Substitutions in a minibinder against a Mor transcription activator domain protein

The target was a Mor transcription activator domain protein from Chromobacteriaceae.

Target sequence: MGKMNEEAIARAQHLLPENARELVRLIGLNLTMKLVDLLGGTHFPIPKTAKQEGQYFAALAEVVGVEAAKVLIRQYGNTRLYVPKCAAALRALRDANIRADYDRHCRELGHNATVNHILVPKYRLCDRRLEKILSKVDELLPEAAAQGQLF

Starting binder sequence: SDEEIEELKRRAREFVREVKRKRERGEREPAQDILERFLRENGIDEDSDAYMMATRILAAAMAAILQ

All structures and binding effects described here were computed rather than measured, and they may be mistaken.

1. The starting design served as the first parent sequence. M52Y put an aromatic ring on the binder's third helix, where the methionine had rested against target P45. The variant was a much poorer predicted binder. It could not be placed reliably on the target, so its contacts were unknown, but a bulky, rigid ring may have fitted badly where a flexible chain had been.

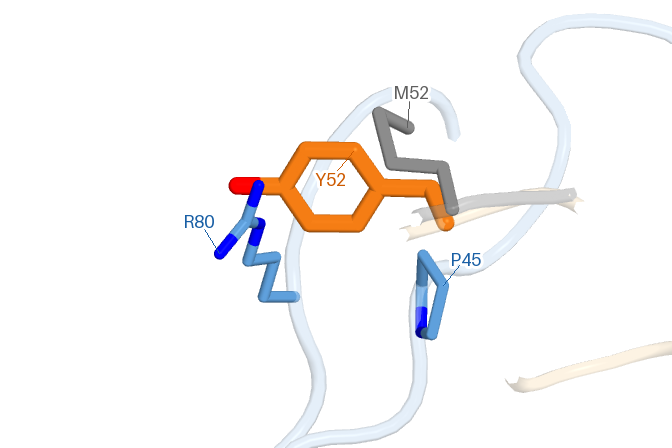
M52Y laid onto the earlier design's pose near target P45 and R80, with the old side chain gray, the new one orange and target residues blue. These views use one predicted model apiece and draw its polar contacts as dashes; the text counts only contacts that most of the models share.

2. R56Q changed a third-helix arginine that lay against target F44, P45, P47 and Y56 and hydrogen-bonded to the P45 backbone. The substitution was predicted to strengthen binding and was carried forward. Glutamine kept the hydrogen bond and the F44 contact, while binder Y51 reached target P45 and binder M52 reached target Y56. This largely nonpolar patch probably accommodated a neutral side chain more easily than a long, charged one.

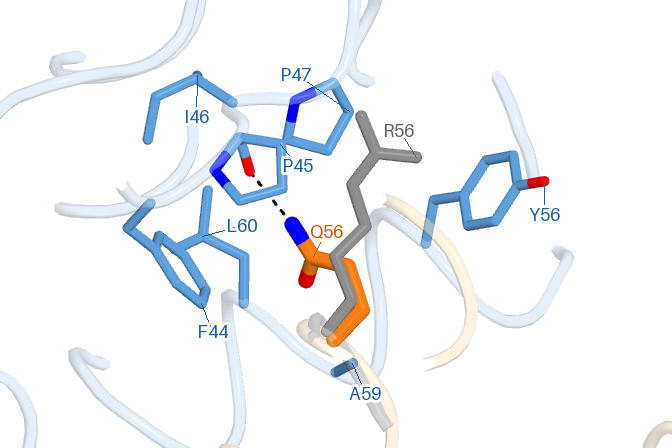
R56Q with target F44, P45, P47 and Y56.

3. Q56A cut that glutamine back to a methyl group, removing the side chain that touched target F44 and bonded to the P45 backbone. Predicted binding was about the same, and the parent sequence kept Q56. Alanine only grazed target F44, Y56 and A59. The hydrogen bond therefore seemed worth little, perhaps because it barely repaid the cost of stripping water from the amide.

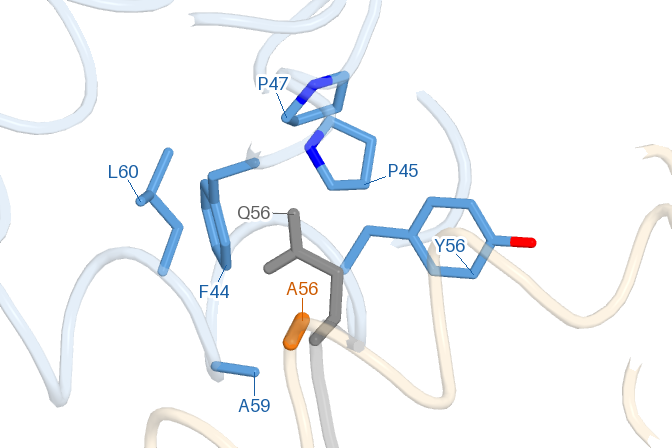
Q56A with target F44, P45, Y56 and A59.

4. M52R introduced a positive charge where the binder's methionine now touched target P45, P47 and Y56. This was expected to hurt binding badly, and it was dropped. No dependable bound arrangement emerged. A large guanidinium group may have been unwelcome against those rings, particularly with target R80 nearby.

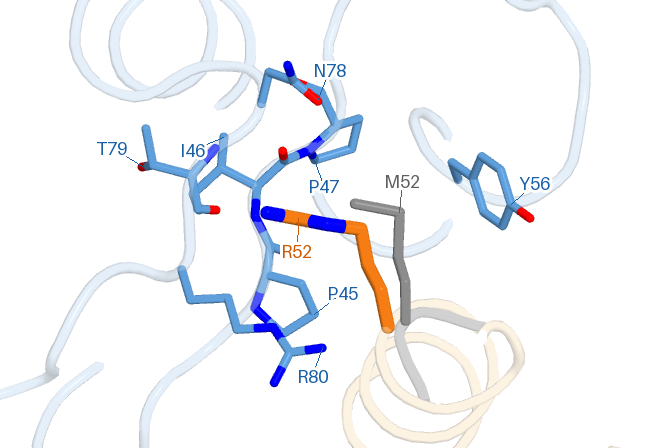
M52R laid onto the earlier design's pose near target P45, P47, Y56 and R80.

5. A63Y enlarged a residue late in the third helix that sat against target V63. The result was a far poorer predicted binder, so the alanine stayed. The modelled complex was too uncertain to assign contacts. Most likely the helix ran too close to the target here to make room for tyrosine.

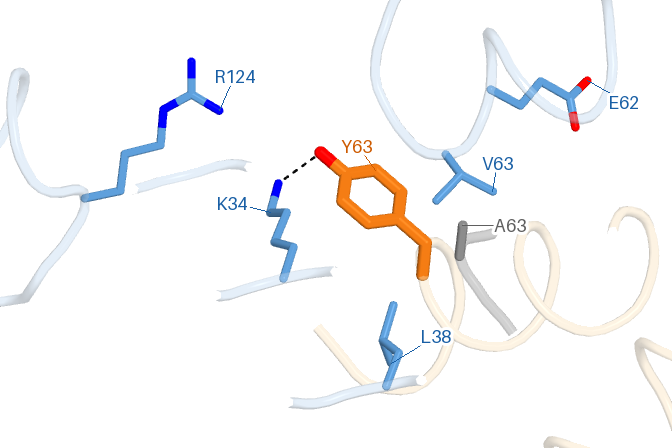
A63Y with target K34, L38, E62 and V63.

6. P30E replaced a proline in the loop before the binder's second helix, which had made no consistent contact with the target. The change was expected to help binding and joined R56Q in the parent sequence. The glutamate formed a salt bridge with target K85. That new charge pair was the likely source of the gain, although removing proline could also have relaxed the loop.

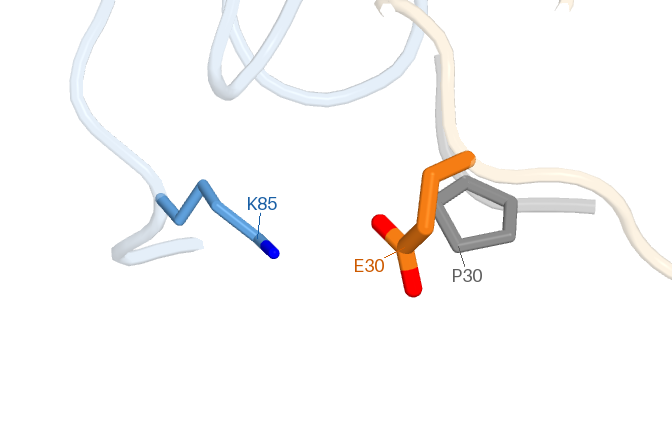
P30E with target K85.

7. M52E placed an acid where the methionine, in this parent sequence, leaned on target P45 and Y56. It was predicted to weaken binding and was not kept. Glutamate retained P45 and paired with target R80, but lost target Y56. Elsewhere, binder L35 met target T42, binder Y51 hydrogen-bonded to the target H43 backbone, and binder Q56 touched target P45. These additions apparently did not make up for the methionine's nonpolar packing.

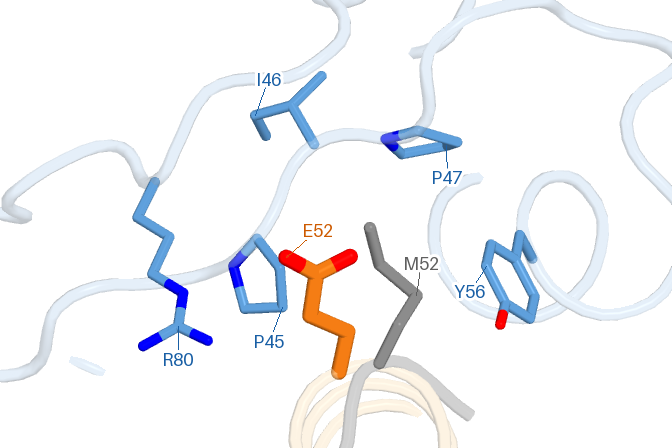
M52E with target P45, P47, Y56 and R80.

8. L66V shortened a leucine at the end of the third helix that only brushed target L38. The variant was a much poorer predicted binder and was set aside. Valine actually packed against L38, and binder L35 and Y51 again engaged target T42 and H43, but binder Q67 lost target K34. The contacts did not readily explain so large a drop. Valine's weaker preference for helices may have unsettled the binder's C-terminal end.

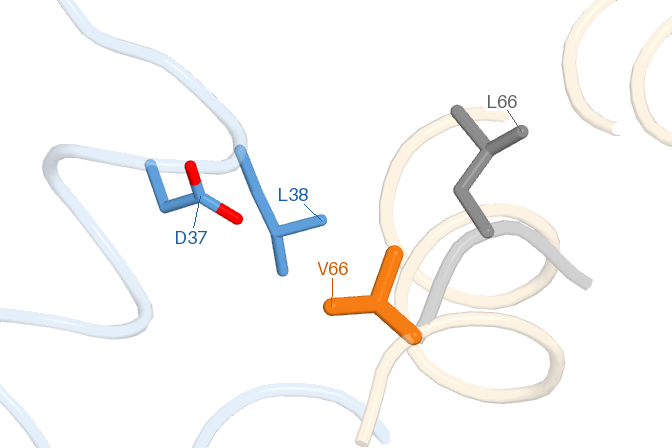
L66V with target D37 and L38.

9. M53H exchanged a third-helix methionine lying across target Q55 and Y56 for a polar ring. This was expected to hurt binding, and M53 remained. Histidine stayed against target Y56 and hydrogen-bonded to it but no longer reached Q55, while binder L35 and Y51 gained the same contacts as in the previous trial. A flexible, nonpolar chain probably covered this surface better.

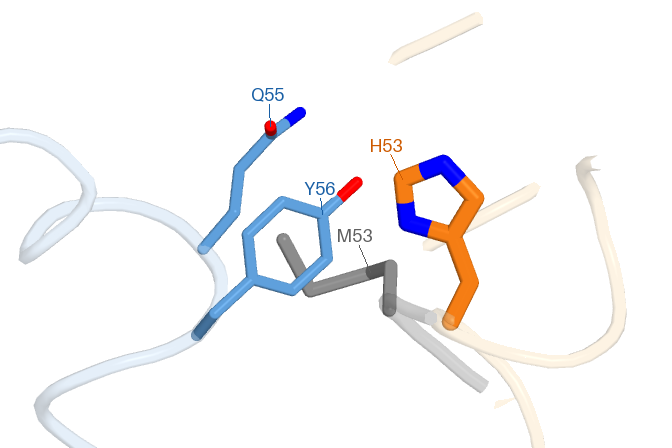
M53H with target Q55 and Y56.

10. Q56I put a branched hydrocarbon in place of the glutamine that contacted target F44 and the P45 backbone. The variant was a better predicted binder and became the parent sequence. Isoleucine gave up the hydrogen bond and nestled among target F44, P47, A59 and L60. Binder E46 also gained a salt bridge to target R80, while binder A60 and A63 lost touch with target A59 and V63, respectively. Filling the hydrophobic pocket plausibly outweighed those losses.

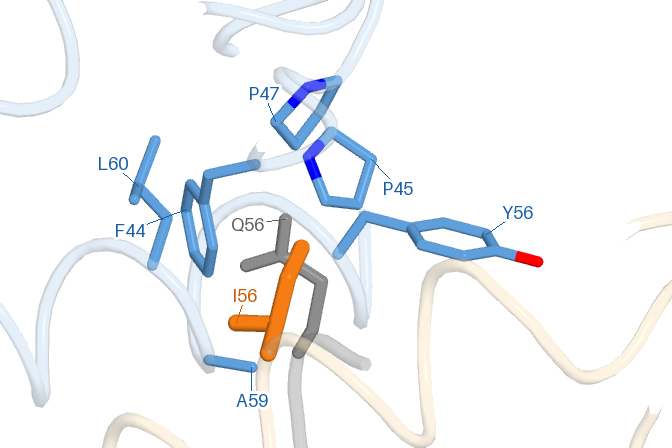
Q56I with target F44, P45, P47, A59 and L60.

11. M52E was tried again, now alongside binder I56, with the methionine touching target P45, P47 and Y56. Predicted binding hardly changed, and M52 was retained. Glutamate lay against both prolines without pairing with target R80. Binder I56 traded target P47 for Y56, binder Q32 reached target T42, and binder E46 lost its backbone hydrogen bond to R80. Isoleucine may have covered for the lost contact with the tyrosine, which would explain the milder outcome than in trial 7.

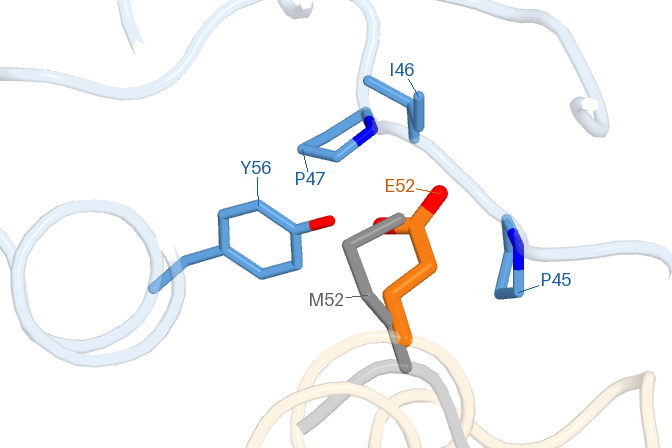
M52E with target P45, I46, P47 and Y56.

12. S48D added a negative charge to the loop before the third helix, where the serine had no lasting contact with the target. The substitution was expected neither to help nor to hurt, and it was not adopted. Aspartate found no partner either, presumably because the position faced solvent.

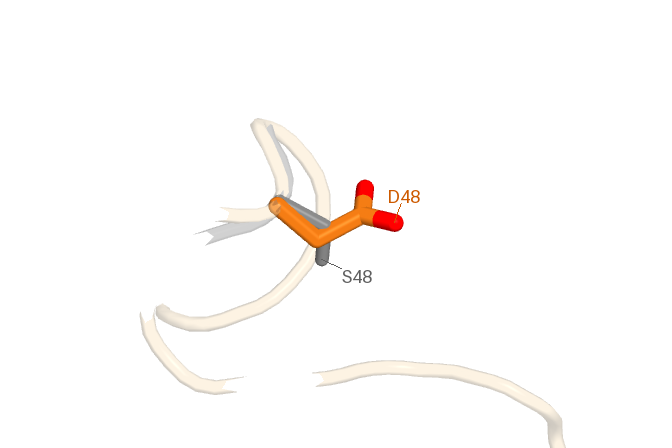
S48D, with no target residue close enough to be drawn.

13. T55D altered a third-helix threonine seated against target F44 and P45. Binding was predicted to weaken, so the threonine stayed. Aspartate touched the same residues, but binder Y51 lost target P45, and binder E46 lost both its salt bridge and its backbone hydrogen bond to target R80. A carboxylate was probably costly to bury against these nonpolar rings and may have disturbed its neighbours.

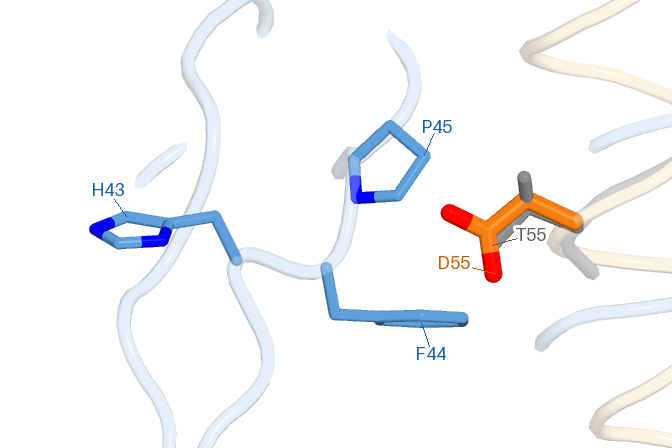
T55D with target H43, F44 and P45.

14. Y51E replaced a tyrosine near the start of the third helix that rested on target P45 and R80. The variant was about as good a predicted binder as the parent sequence, which was left unchanged. The new glutamate formed a salt bridge with R80, while binder E46 lost its links to that arginine. In effect, R80 seemed to have swapped one acidic partner for another.

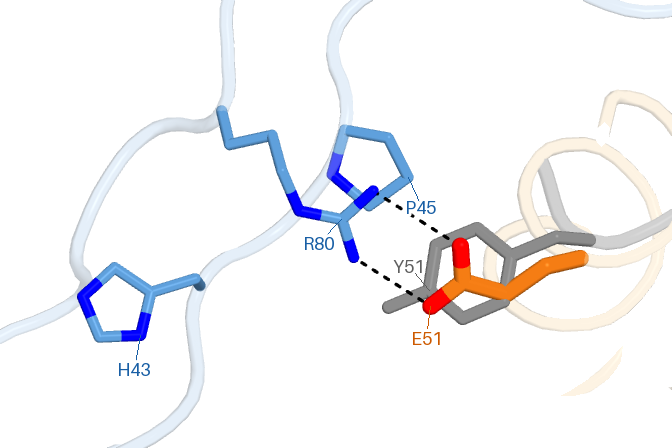
Y51E with target H43, P45 and R80.

15. E46K reversed the charge of the binder loop residue that held target R80 through a salt bridge and a backbone hydrogen bond. This made little difference to predicted binding, and E46 was kept. Lysine preserved the backbone bond and lost the salt bridge. That charge pair apparently contributed little, which also argued for packing as the source of the gain in trial 10.

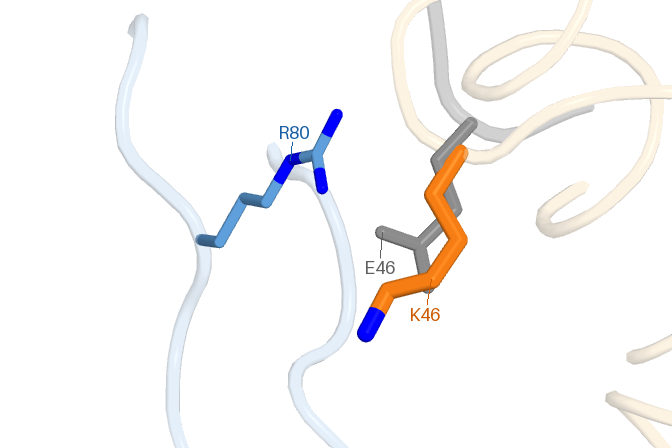
E46K with target R80.

16. M62I introduced branching at a third-helix methionine that lay against target L38. It was predicted to weaken binding sharply and was discarded. Isoleucine still touched L38, and binder L35 and Y51 picked up target T42 and the H43 backbone, so the contacts did not account for the loss. A branch so near the binder's backbone may have fitted this spot poorly.

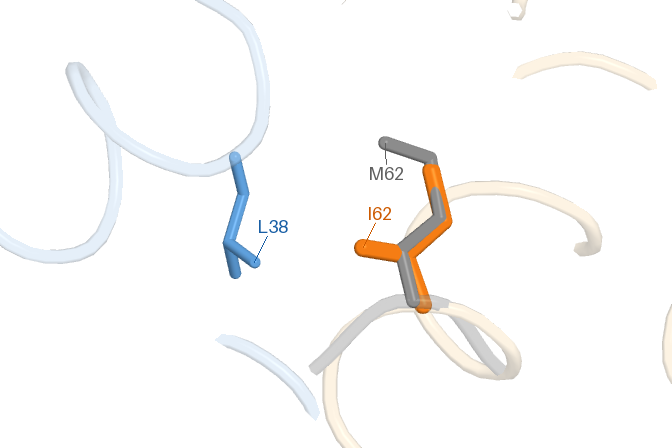
M62I with target L38.

17. I56N put a short amide where the isoleucine sat among target F44, P47, A59 and L60. This gave a far poorer predicted binder, and I56 remained. Asparagine touched target F44, Y56 and A59 and restored the hydrogen bond to the P45 backbone, but missed P47 and L60. Binder A60 regained target A59 and binder A63 met target E62 and V63, while binder E46 lost its salt bridge. Again, a hydrogen bond appeared to be a poor replacement for nonpolar bulk in this pocket.

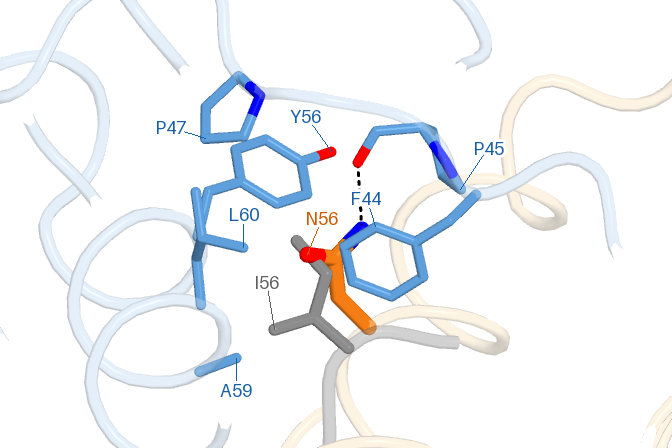
I56N with target F44, P45, P47, Y56, A59 and L60.

18. M62F offered target L38 an aromatic ring in place of the binder methionine that contacted it. The substitution was expected to hurt binding greatly and was not kept. Phenylalanine maintained that contact, binder Q32 and Y51 gained target T42 and the H43 backbone, and binder E46 lost its salt bridge. None of this clearly explained the drop. Together with M62I, it suggested that the site depended on methionine's slender, flexible shape as well as its hydrophobicity.

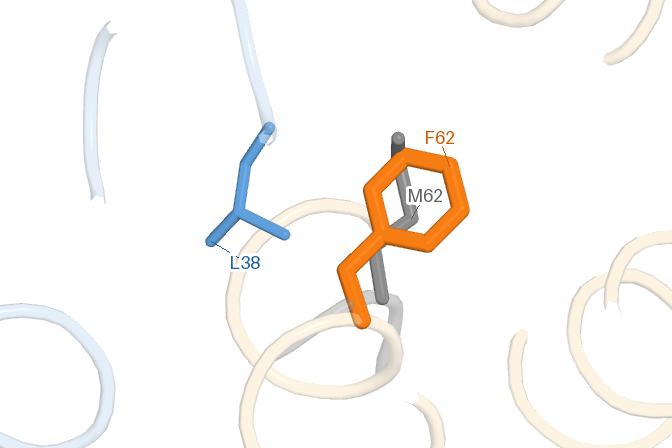
M62F with target L38.

19. I56M placed an unbranched nonpolar chain where the isoleucine met target F44, P47, A59 and L60. The variant was a poorer predicted binder, and the parent sequence stood. Methionine reached the same residues, so the contacts alone did not separate the two. The more compact isoleucine probably fitted more snugly and gave up less freedom of motion on binding.

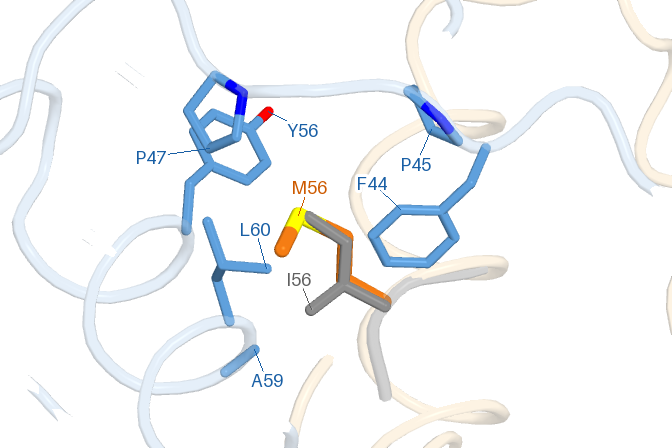
I56M with target F44, P47, A59 and L60.

The best design overall came from trial 10 and carried P30E/R56I, with position 56 having passed through glutamine. It was a far better predicted binder than the starting design, and its interface was modelled with confidence.

Final binder sequence: SDEEIEELKRRAREFVREVKRKRERGEREEAQDILERFLRENGIDEDSDAYMMATIILAAAMAAILQ

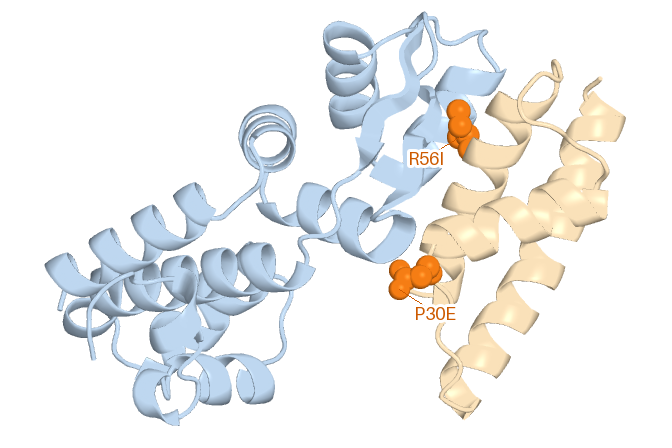
The whole final complex, with the target pale blue, the binder pale orange and the side chains that differ from the start, E30 and I56, as orange spheres.

The predictions favored a mostly nonpolar face on the binder's third helix, laid across target L38, L39, F44, P45, P47, Y56, A59 and L60. Binder position 56 did best with isoleucine, a compact hydrophobe for the pocket beside target F44, and side chains that hydrogen-bonded to the target P45 backbone did less well. Flexible methionines were preferred at binder positions 52, 53 and 62, although glutamate was tolerated at 52 once I56 was present. Against the single alternative tried at each site, the predictions also favored the binder's neutral T55, small A63 and helix-friendly L66.

Charge helped outside that face, where a glutamate at binder position 30 paired with target K85. Salt bridges to target R80 brought no clear predicted benefit, and binder positions 46, 48 and 51 tolerated the charged residues tried. The changes to avoid in the binder were tyrosine or arginine at 52, histidine at 53, an acid at 55, charged or polar side chains at 56, a large ring at 62 or 63, and branching next to the backbone at 62 or 66.